# Side-chain changes in a minibinder against a diphthamide synthase domain

The surface covered by the binder is a patchwork of loops, strands and short helical stretches, with aromatic and other nonpolar side chains set among charged ones. It belongs to a diphthamide synthase domain-containing protein from Flavobacteriaceae, and the sequence shown may be a single domain. The binder is a 65-residue helical miniprotein that meets this surface mainly through its third helix. All structures and effects on binding described here are computed, and none has been measured.

Target sequence: MKSTAAVLWTGGKDCALAFYKAQKKGYNITHLVTFTPESPDFKAHNLALIQKQVDVIGLPHLLLTVKAPMQESYENNITTLKKQYQIDTLITGDIDEVQNHDNWIEKCCQKSGMLVYNPLWKKNRNELLNQLISEGFKIIFSLVKKPFFNQDWVGKVIDTAIIDDLKKLNIDICGENGEYHTMVLNAPFFSKELKIDSYTITEHEHYFYLNKQLTTS

Starting binder: NEEIVEEMEEELSINIHYLDEEQREEARKLIEAAKNTTDPEEAQELYEQFKQVILMGVIFYKWYK

In silico complex, binder last:
């Protein structure tokens, strides 16, 4: 298959697994795309770390600003992707509906005719997590939500023991409801592993998160 | 409309942890405007704007924070 595609990149395990699955399916992935508000304050998915991930993936990265009215803003950016960058498919790491709404990216793609591929859609959560492990992804928790998690989870690497611990919590074990967020430090398509030299854990009203910018080495 | 305002207040309470302070303030301003109008059409328009604020907060939280 020779569809020209971009992966919607947020730095976490879901978009990384979607990248991997799309690559295996034969998509021609030419770009990484991140939609961002004008003044982002992302705690779980630090934009500086995303840039380091982009560097080891080795693809062009488009950081596209969105602003109210949001649907129109997404639609205009998606039209640009299709017309100026010759992208015919957007790949997302979405697994499930958000509060029973239609998938946001699919909705925003209808006007332009941009195709959407959601390789994780409605897949078994345990199977997705185990595939990440078996395919050699290195993934850490970057943000964990109270009261399900304490701060000790921040920075932990996801492995089979951690998957078993997640199953003991009353949560979506892939964090699809925002119970936790992750950052990918290594994947089959990374040219090298990203390393954490130092970080702090910051407590917020509802969550704990990894605060300092990670460094590559 | 009292029913619309009651729904808005409940939805904000349920979703407040997805919102940063600017989004919370915007949502509260829309609730206050809905309380102060006697025009049902204006109240419905304010409710639609409110729902978009909530949805974008949830989407950004799920994807990024």
């Amino acid at each position: 298959m020779k569809s020209t595609a971009a992966v919607l990149w947020t730095g976490g395990k879901d978009c990384a697994l979607a990248f991997y699955k799309a690559q295996k399916k034969g998509y021609n992935i030419t770009h990484l795309v991140t939609f961002t508000p004008e003044s982002p304050d992302f705690k779980a998915h630090n934009l500086a770390l995303i840039q380091k991930q982009v560097d080891v993936i080795g693809l062009p990265h488009l950081l596209l600003t969105v602003k109210a009215p949001m649907q129109e803003s997404y639609e205009n950016n998606i039209t640009t992707l299709k017309k100026q960058y010759q992208i015919d498919t957007l790949i997302t790491g979405d697994i499930d509906e958000v509060q029973n709404h239609d998938n946001w990216i699919e909705k925003c793609c209808q006007k332009s005719g941009m195709l959407v591929y959601n390789p994780l859609w409605k897949k078994n959560r345990n199977e997705l997590l185990n595939q990440l492990i078996s395919e050699g992804f290195k993934i850490i928790f970057s943000l964990v939500k109270k009261p399900f998690f304490n701060q000790d989870w921040v920075g932990k690497v996801i492995d089979t023991a951690i998957i078993d611990d997640l199953k003991k919590l009353n949560i979506d074990i892939c964090g699809e409801n925002g119970e936790y967020h992750t950052m990918v430090l290594n994947a089959p398509f990374f040219s090298k592993e990203l390393k954490i030299d130092s970080y702090t854990i910051t407590e917020h009203e509802h969550y704990f998160y990894l605060n300092k910018q990670l460094t590559t080495s | 409309n009292e029913e619309i305002v009651e729904e808005m207040e409940e939805e904000l309470s349920i979703n407040i942890h997805y919102l940063d302070e600017e989004q919370r303030e915007e949502a509260r301003k829309l609730i206050e405007a809905a309380k102060n109008t006697t025009d049902p059409e204006e109240a419905q328009e304010l409710y639609e704007q409110f729902k978009q604020v909530i949805l974008m907060g949830v989407i950004f939280y799920k994807w990024y924070k």

Each round alters the incumbent, the best design so far, and is compared with it.

Round 1. K65V replaces the binder's last residue, a lysine whose backbone hydrogen-bonds to target His181. The modelled interface is essentially unchanged, and the incumbent stays. Valine keeps the bond and touches target Lys43 and Tyr207. In this pose the position seems to work through its main chain, which both residues supply.

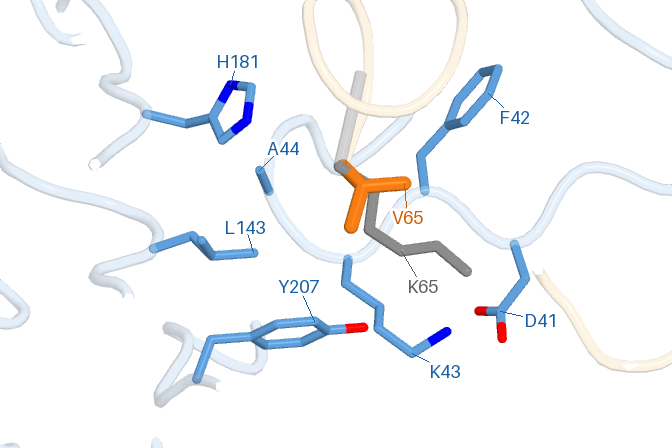
K65V is shown near target Lys43, His181 and Tyr207, with the old side chain gray, the new one orange and the target's residues blue. Each close-up shows one of several predicted models, with close polar atoms joined by dashes; the text follows the consensus of the predictions, so the two can differ.

Round 2. K62P changes a third-helix lysine that lies against target Val98, hydrogen-bonds to the Asp96 backbone and forms a salt bridge with Glu176. The modelled interface deteriorates sharply, and lysine is retained. The variant cannot be placed with confidence. Proline lacks both the charge and the amide hydrogen that a helix needs, so it probably distorts this segment.

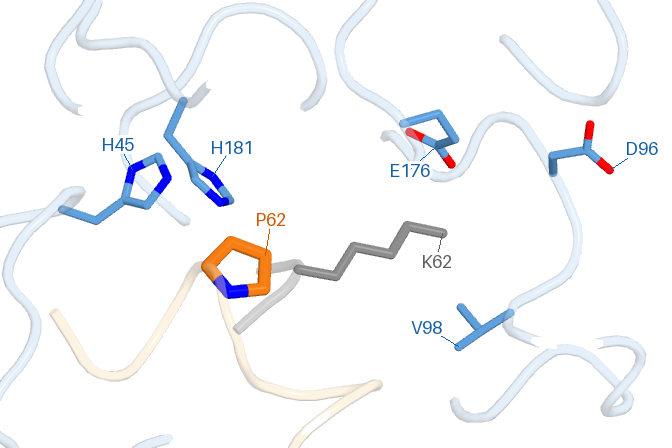
K62P is laid onto the earlier pose, beside target Asp96, Val98 and Glu176.

Round 3. Y64N+K65L alters the binder's last two residues. Tyr64 touches target Thr10, Thr34, Phe42 and His45 and hydrogen-bonds to the backbones of Phe35 and His45, while Lys65 makes its backbone bond to His181. The modelled interface deteriorates, and the pair is dropped. No reliable pose emerges, and the effects of the two changes cannot be separated.

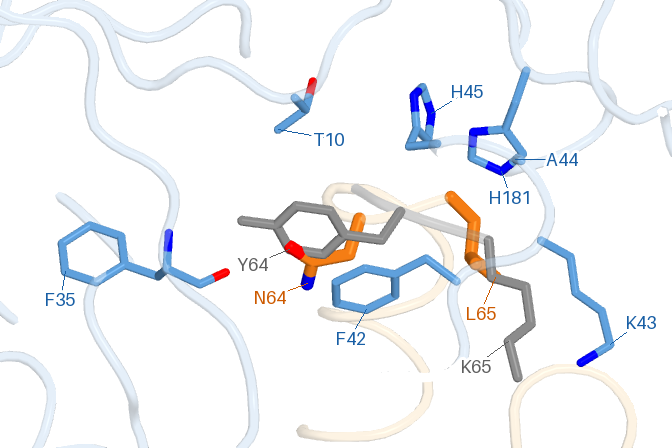
Y64N+K65L is overlaid on the earlier pose, with target Thr10, Phe35, Phe42, His45 and His181.

Round 4. In R24K+M56E, the binder's Arg24 starts out in a salt bridge with target Glu205, and its Met56 rests on target Met70 and Trp104. Together the changes make the modelled interface deteriorate, so neither is kept. The binder's placement becomes uncertain. Lysine preserves the positive charge, making a carboxylate against nonpolar side chains the likelier culprit, although neither change is tested alone.

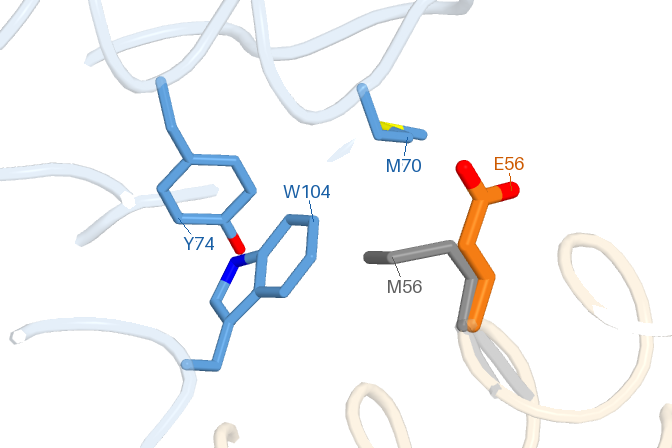
M56E is superimposed on the earlier pose, near target Met70, Tyr74 and Trp104.

Round 5. L55N substitutes a small amide for a binder leucine that leans on target His101 and Trp104. Here the modelled interface deteriorates, and leucine stays. There is no dependable pose to inspect, but asparagine offers less nonpolar surface to these rings and is also a poorer helix former.

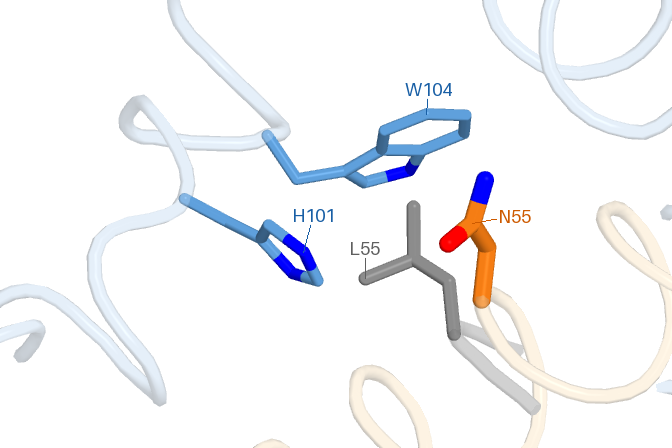
L55N appears with target His101 and Trp104.

Round 6. K62R returns to the binder lysine that contacts target Asp96, Val98 and Glu176. The modelled interface holds roughly level, leaving the incumbent in place. Arginine keeps the Asp96 and Val98 contacts but loses the salt bridge. The binder shifts, gaining contacts with target Met70 and losing those with Lys145, and these differences may offset one another.

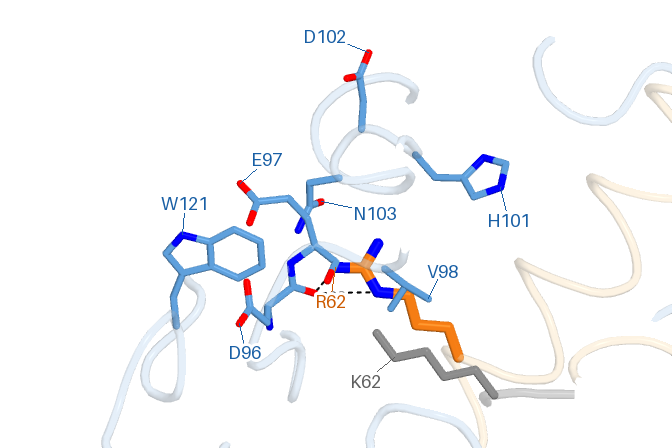
K62R is drawn among target Asp96, Glu97, Val98 and His101.

Round 7. Y64A removes the binder ring that sits among target Thr10, Thr34, Phe42 and His45 and bonds to the Phe35 backbone. The modelled interface improves, and the variant becomes the incumbent. The binder moves so that Ala64 touches target His181 and forms a main-chain hydrogen bond with Thr182. Binder Gln52 and Leu55 also reach target Met70, though some other contacts lapse. Despite its many contacts, tyrosine may have been keeping the helix from a better position.

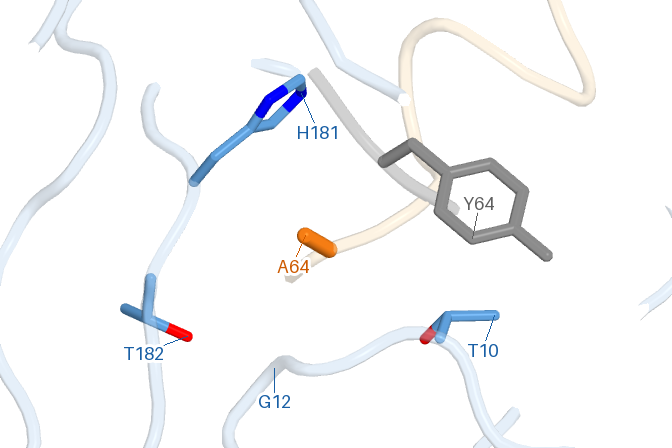
Y64A is shown with the old binder laid onto the new pose, near target Thr10, Gly12, His181 and Thr182.

Round 8. L19E puts a charge in a binder loop, at a leucine with no persistent target contact. A large deterioration of the modelled interface follows, and the change is discarded. No pose is predicted with confidence, and target contacts do not explain the loss. The leucine may help hold the binder's own helices together.

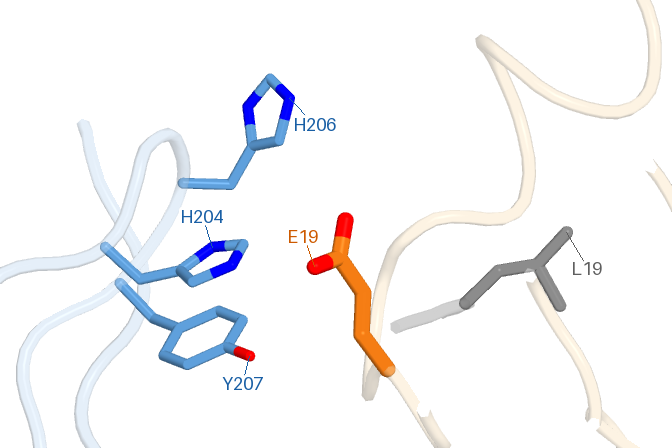
L19E is pictured with target His204, His206 and Tyr207.

Round 9. D20E+Y61F lengthens a binder loop residue that only grazes target Asp41, Phe42 and Lys43. It also removes the hydroxyl from binder Tyr61, which lies against target Gly178, His181 and Tyr207 and hydrogen-bonds to the Gly178 backbone. The modelled interface improves, and both changes are carried forward. Glu20 reaches target Phe42 and forms a salt bridge and a hydrogen bond with Lys43. Phe61 loses the Gly178 bond but keeps its neighbours and adds target Leu143. Either the longer reach or the more nonpolar ring could be responsible.

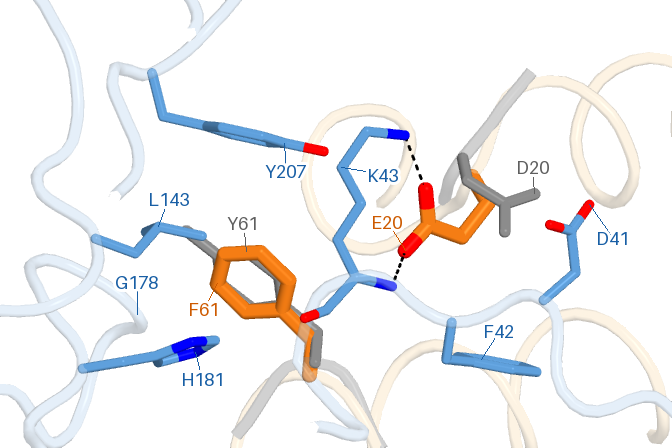
D20E+Y61F is shown with target Phe42, Lys43, Leu143, Gly178, His181 and Tyr207.

Round 10. F60I exchanges a binder ring surrounded by target Phe35, Thr36, Pro37, Phe42, Val66 and Met70 for a branched aliphatic side chain. The modelled interface deteriorates markedly, so phenylalanine remains. Isoleucine touches only Pro37, and the main-chain bond from binder Ala64 to target Thr182 disappears. Being hydrophobic is apparently not enough in a pocket that suits a broad, flat ring.

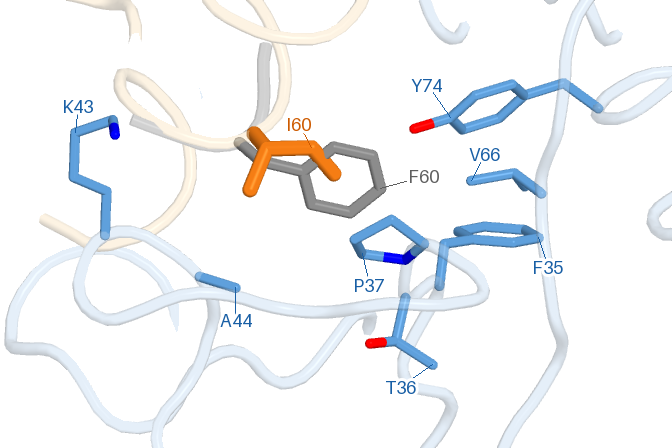
F60I is drawn with target Phe35, Thr36, Pro37 and Val66.

Round 11. I16V+A64T shortens a binder isoleucine that just brushes target His206 and enlarges the alanine that contacts target His181 and Thr182. With this pair the modelled interface deteriorates, and the incumbent stands. Val16 remains peripheral. Thr64 touches target Ala44 and His45 and hydrogen-bonds to His181, but the Thr182 bond is gone. Its branched side chain may unsettle the helix end, though the valine could also contribute.

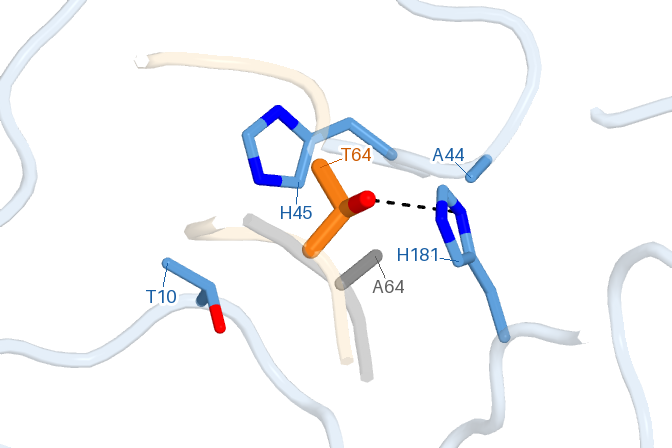
A64T is seen beside target Thr10, Ala44, His45 and His181.

Round 12. L55D places an acid at the binder leucine that now rests on target Met70 and Trp104. The modelled interface deteriorates severely, and the change is rejected. As with asparagine, the pose is unresolved. The larger loss is consistent with the added cost of burying a charge on a nonpolar patch.

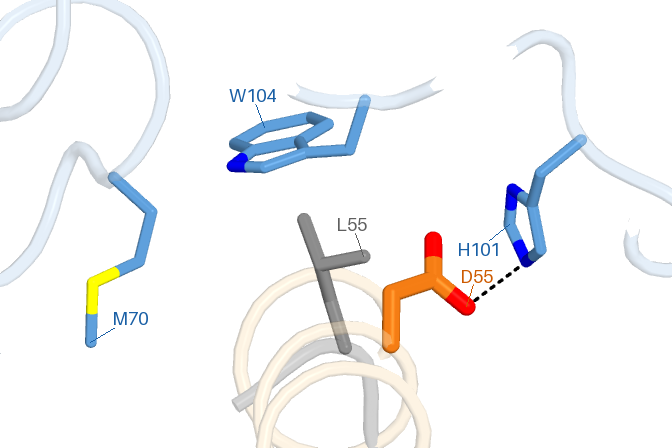
L55D is displayed with target Met70, His101 and Trp104.

Round 13. M56I alters the binder methionine, which at this stage touches target Phe42, Lys67 and Met70. Little changes in the quality of the modelled interface, and methionine is kept. Isoleucine contacts target Met70 and Trp104, while contacts elsewhere are both gained and lost. This site seems to accept more than one nonpolar shape.

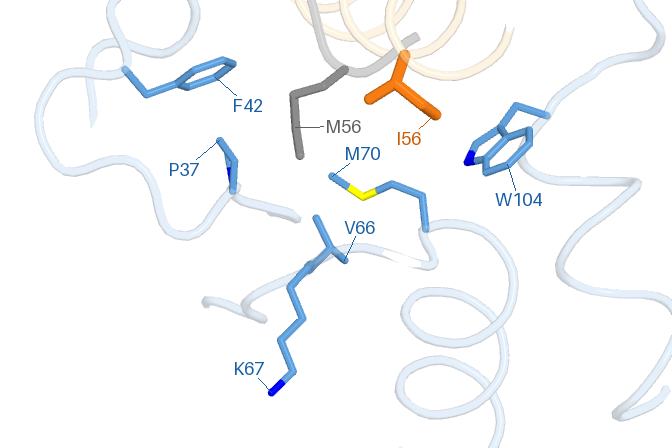
M56I is shown among target Phe42, Lys67, Met70 and Trp104.

Round 14. H17S+L55W shrinks a binder histidine lying against target Lys145 and His206, and enlarges the leucine on target Met70 and Trp104. The modelled interface improves, and this variant takes over as incumbent. Ser17 stays against His206, while Trp55 spans target Met70, Val98, His101 and Trp104. Wider nonpolar coverage would fit the losses seen with asparagine and aspartate, but the serine's share is unknown.

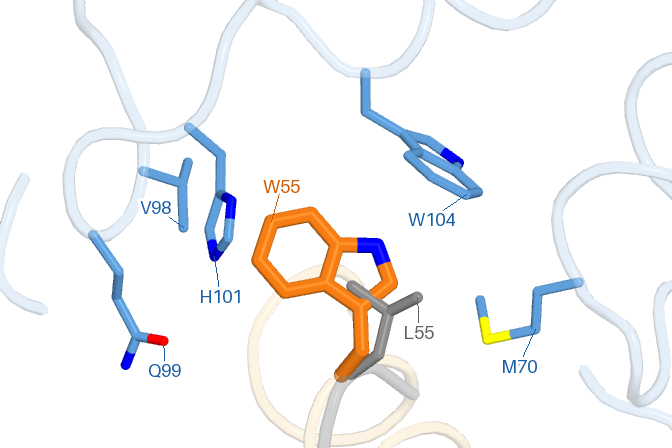
L55W is drawn with target Met70, Val98, His101 and Trp104.

Round 15. A64F puts a ring back at the binder position where alanine touches target His181. The result is a steep deterioration of the modelled interface, and alanine stays. Phe64 lies against target Phe35, Pro37 and Phe42, while binder Phe60 loses its contact with Phe35. The two rings probably compete for one pocket, in keeping with the earlier gain from removing tyrosine.

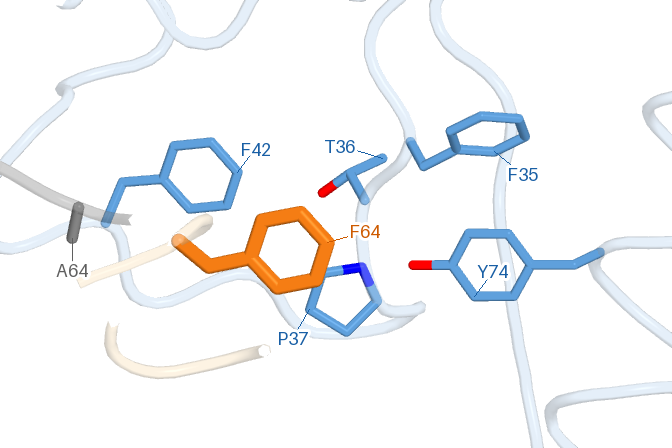
A64F is shown with the old binder laid onto the new pose, near target Phe35, Pro37 and Phe42.

Round 16. N15E+F61W changes a binder asparagine hydrogen-bonded to target Gln99 and the phenylalanine set against target Leu143, Gly178, His181 and Tyr207. The modelled interface deteriorates greatly, and neither change survives. Glu15 keeps the Gln99 bond, and Trp61 keeps the old neighbours while adding target Lys145 and a bond to the Gly178 backbone. These contacts do not account for the loss. Crowding by the larger ring or the added charge may matter, as may the lost salt bridge between binder Glu20 and target Lys43.

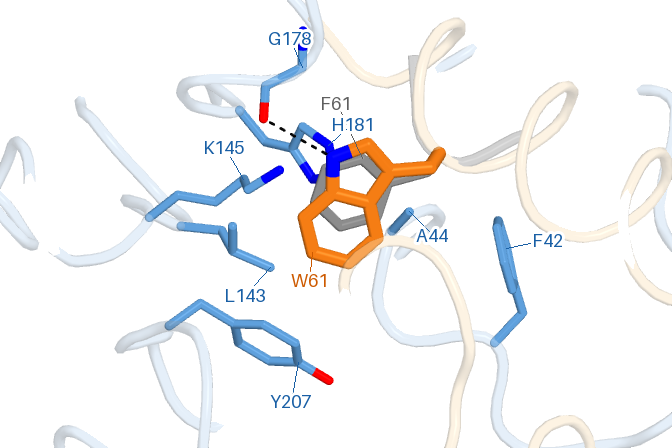
F61W is pictured among target Leu143, Lys145, Gly178, His181 and Tyr207.

Round 17. W63S removes a binder indole that contacts target Tyr74, Trp104 and Ile105 and hydrogen-bonds to Asp94; the residue's backbone bonds to target Thr10. The modelled interface improves, making this the new incumbent. Serine retains only the Thr10 bond, and binder Lys65 gains a backbone bond to target Lys13. Less bulk may let the end of the chain settle more favorably.

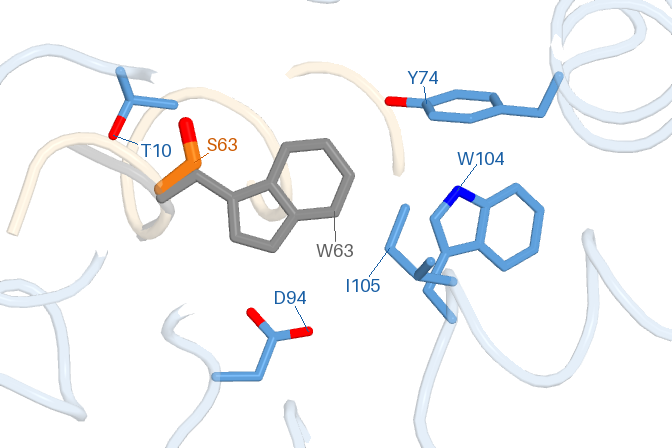
W63S is seen with target Thr10, Tyr74, Asp94, Trp104 and Ile105.

Round 18. R24V+K65G removes two positive charges from the binder. Arg24 pairs with target Glu205 and hydrogen-bonds to His206. Lys65 now forms salt bridges with target Asp14 and Glu176, and backbone bonds with Lys13 and Thr182. The modelled interface deteriorates substantially, and both residues are retained. The pose shifts, Val24 has no lasting contact, and Gly65 only skims the surface. Lost charge pairing is a plausible cause, although it cannot be apportioned between the sites. Lys65 had no such partners when valine was tolerated in round 1.

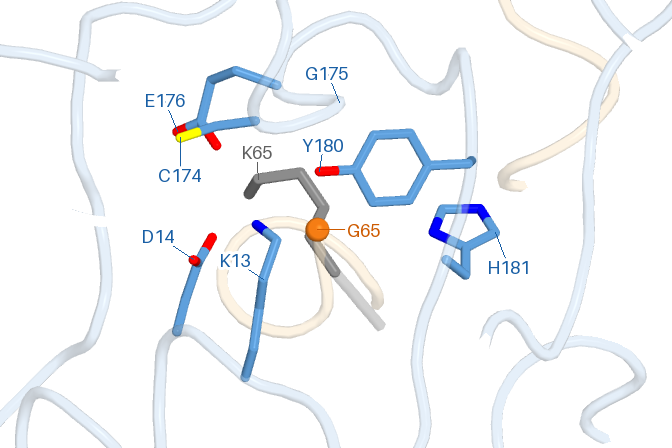
K65G is shown near target Lys13, Asp14, Glu176 and His181.

The best design overall is the incumbent from round 17, carrying H17S+D20E+L55W+Y61F+W63S+Y64A. Its modelled interface is greatly improved over the start and is predicted with confidence.

Final binder: NEEIVEEMEEELSINISYLEEEQREEARKLIEAAKNTTDPEEAQELYEQFKQVIWMGVIFFKSAK

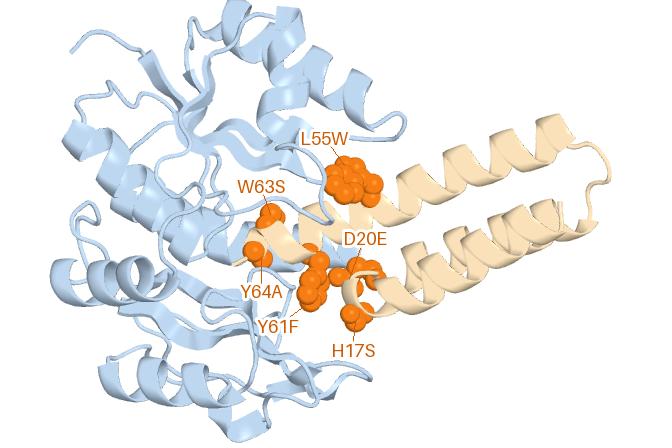
The whole final complex is shown with the target pale blue, the binder pale orange and the side chains that differ from the start as orange spheres.

The predictions favor a third helix with large nonpolar side chains in its middle and small ones near its end. Binder position 60 wants phenylalanine for the pocket around target Phe35, Pro37, Phe42 and Val66. Position 55 suits a hydrophobic residue over target Met70 and Trp104, with tryptophan in the best design, and position 56 accepts methionine or isoleucine. Phenylalanine fits position 61, against target Leu143, His181 and Tyr207, though it was only introduced as part of a pair. Serine at 63 and alanine at 64 leave the binder's main chain bonded to target Thr10 and Thr182.

Around this core, the favored design has Arg24 facing target Glu205 and Lys65 facing target Asp14 and Glu176, while binder position 62 takes lysine or arginine. The evidence for binder Ser17 and Glu20 is weaker, since each arrived with another change and Glu20 has no steady contact in the final model.

The predictions argue against asparagine or aspartate at binder position 55, isoleucine at 60, proline at 62, bulky rings at 63 and 64, and glutamate in place of Leu19. Less certainly, they disfavor an acid at 56, tryptophan at 61 and the loss of the positive charges at 24 and 65.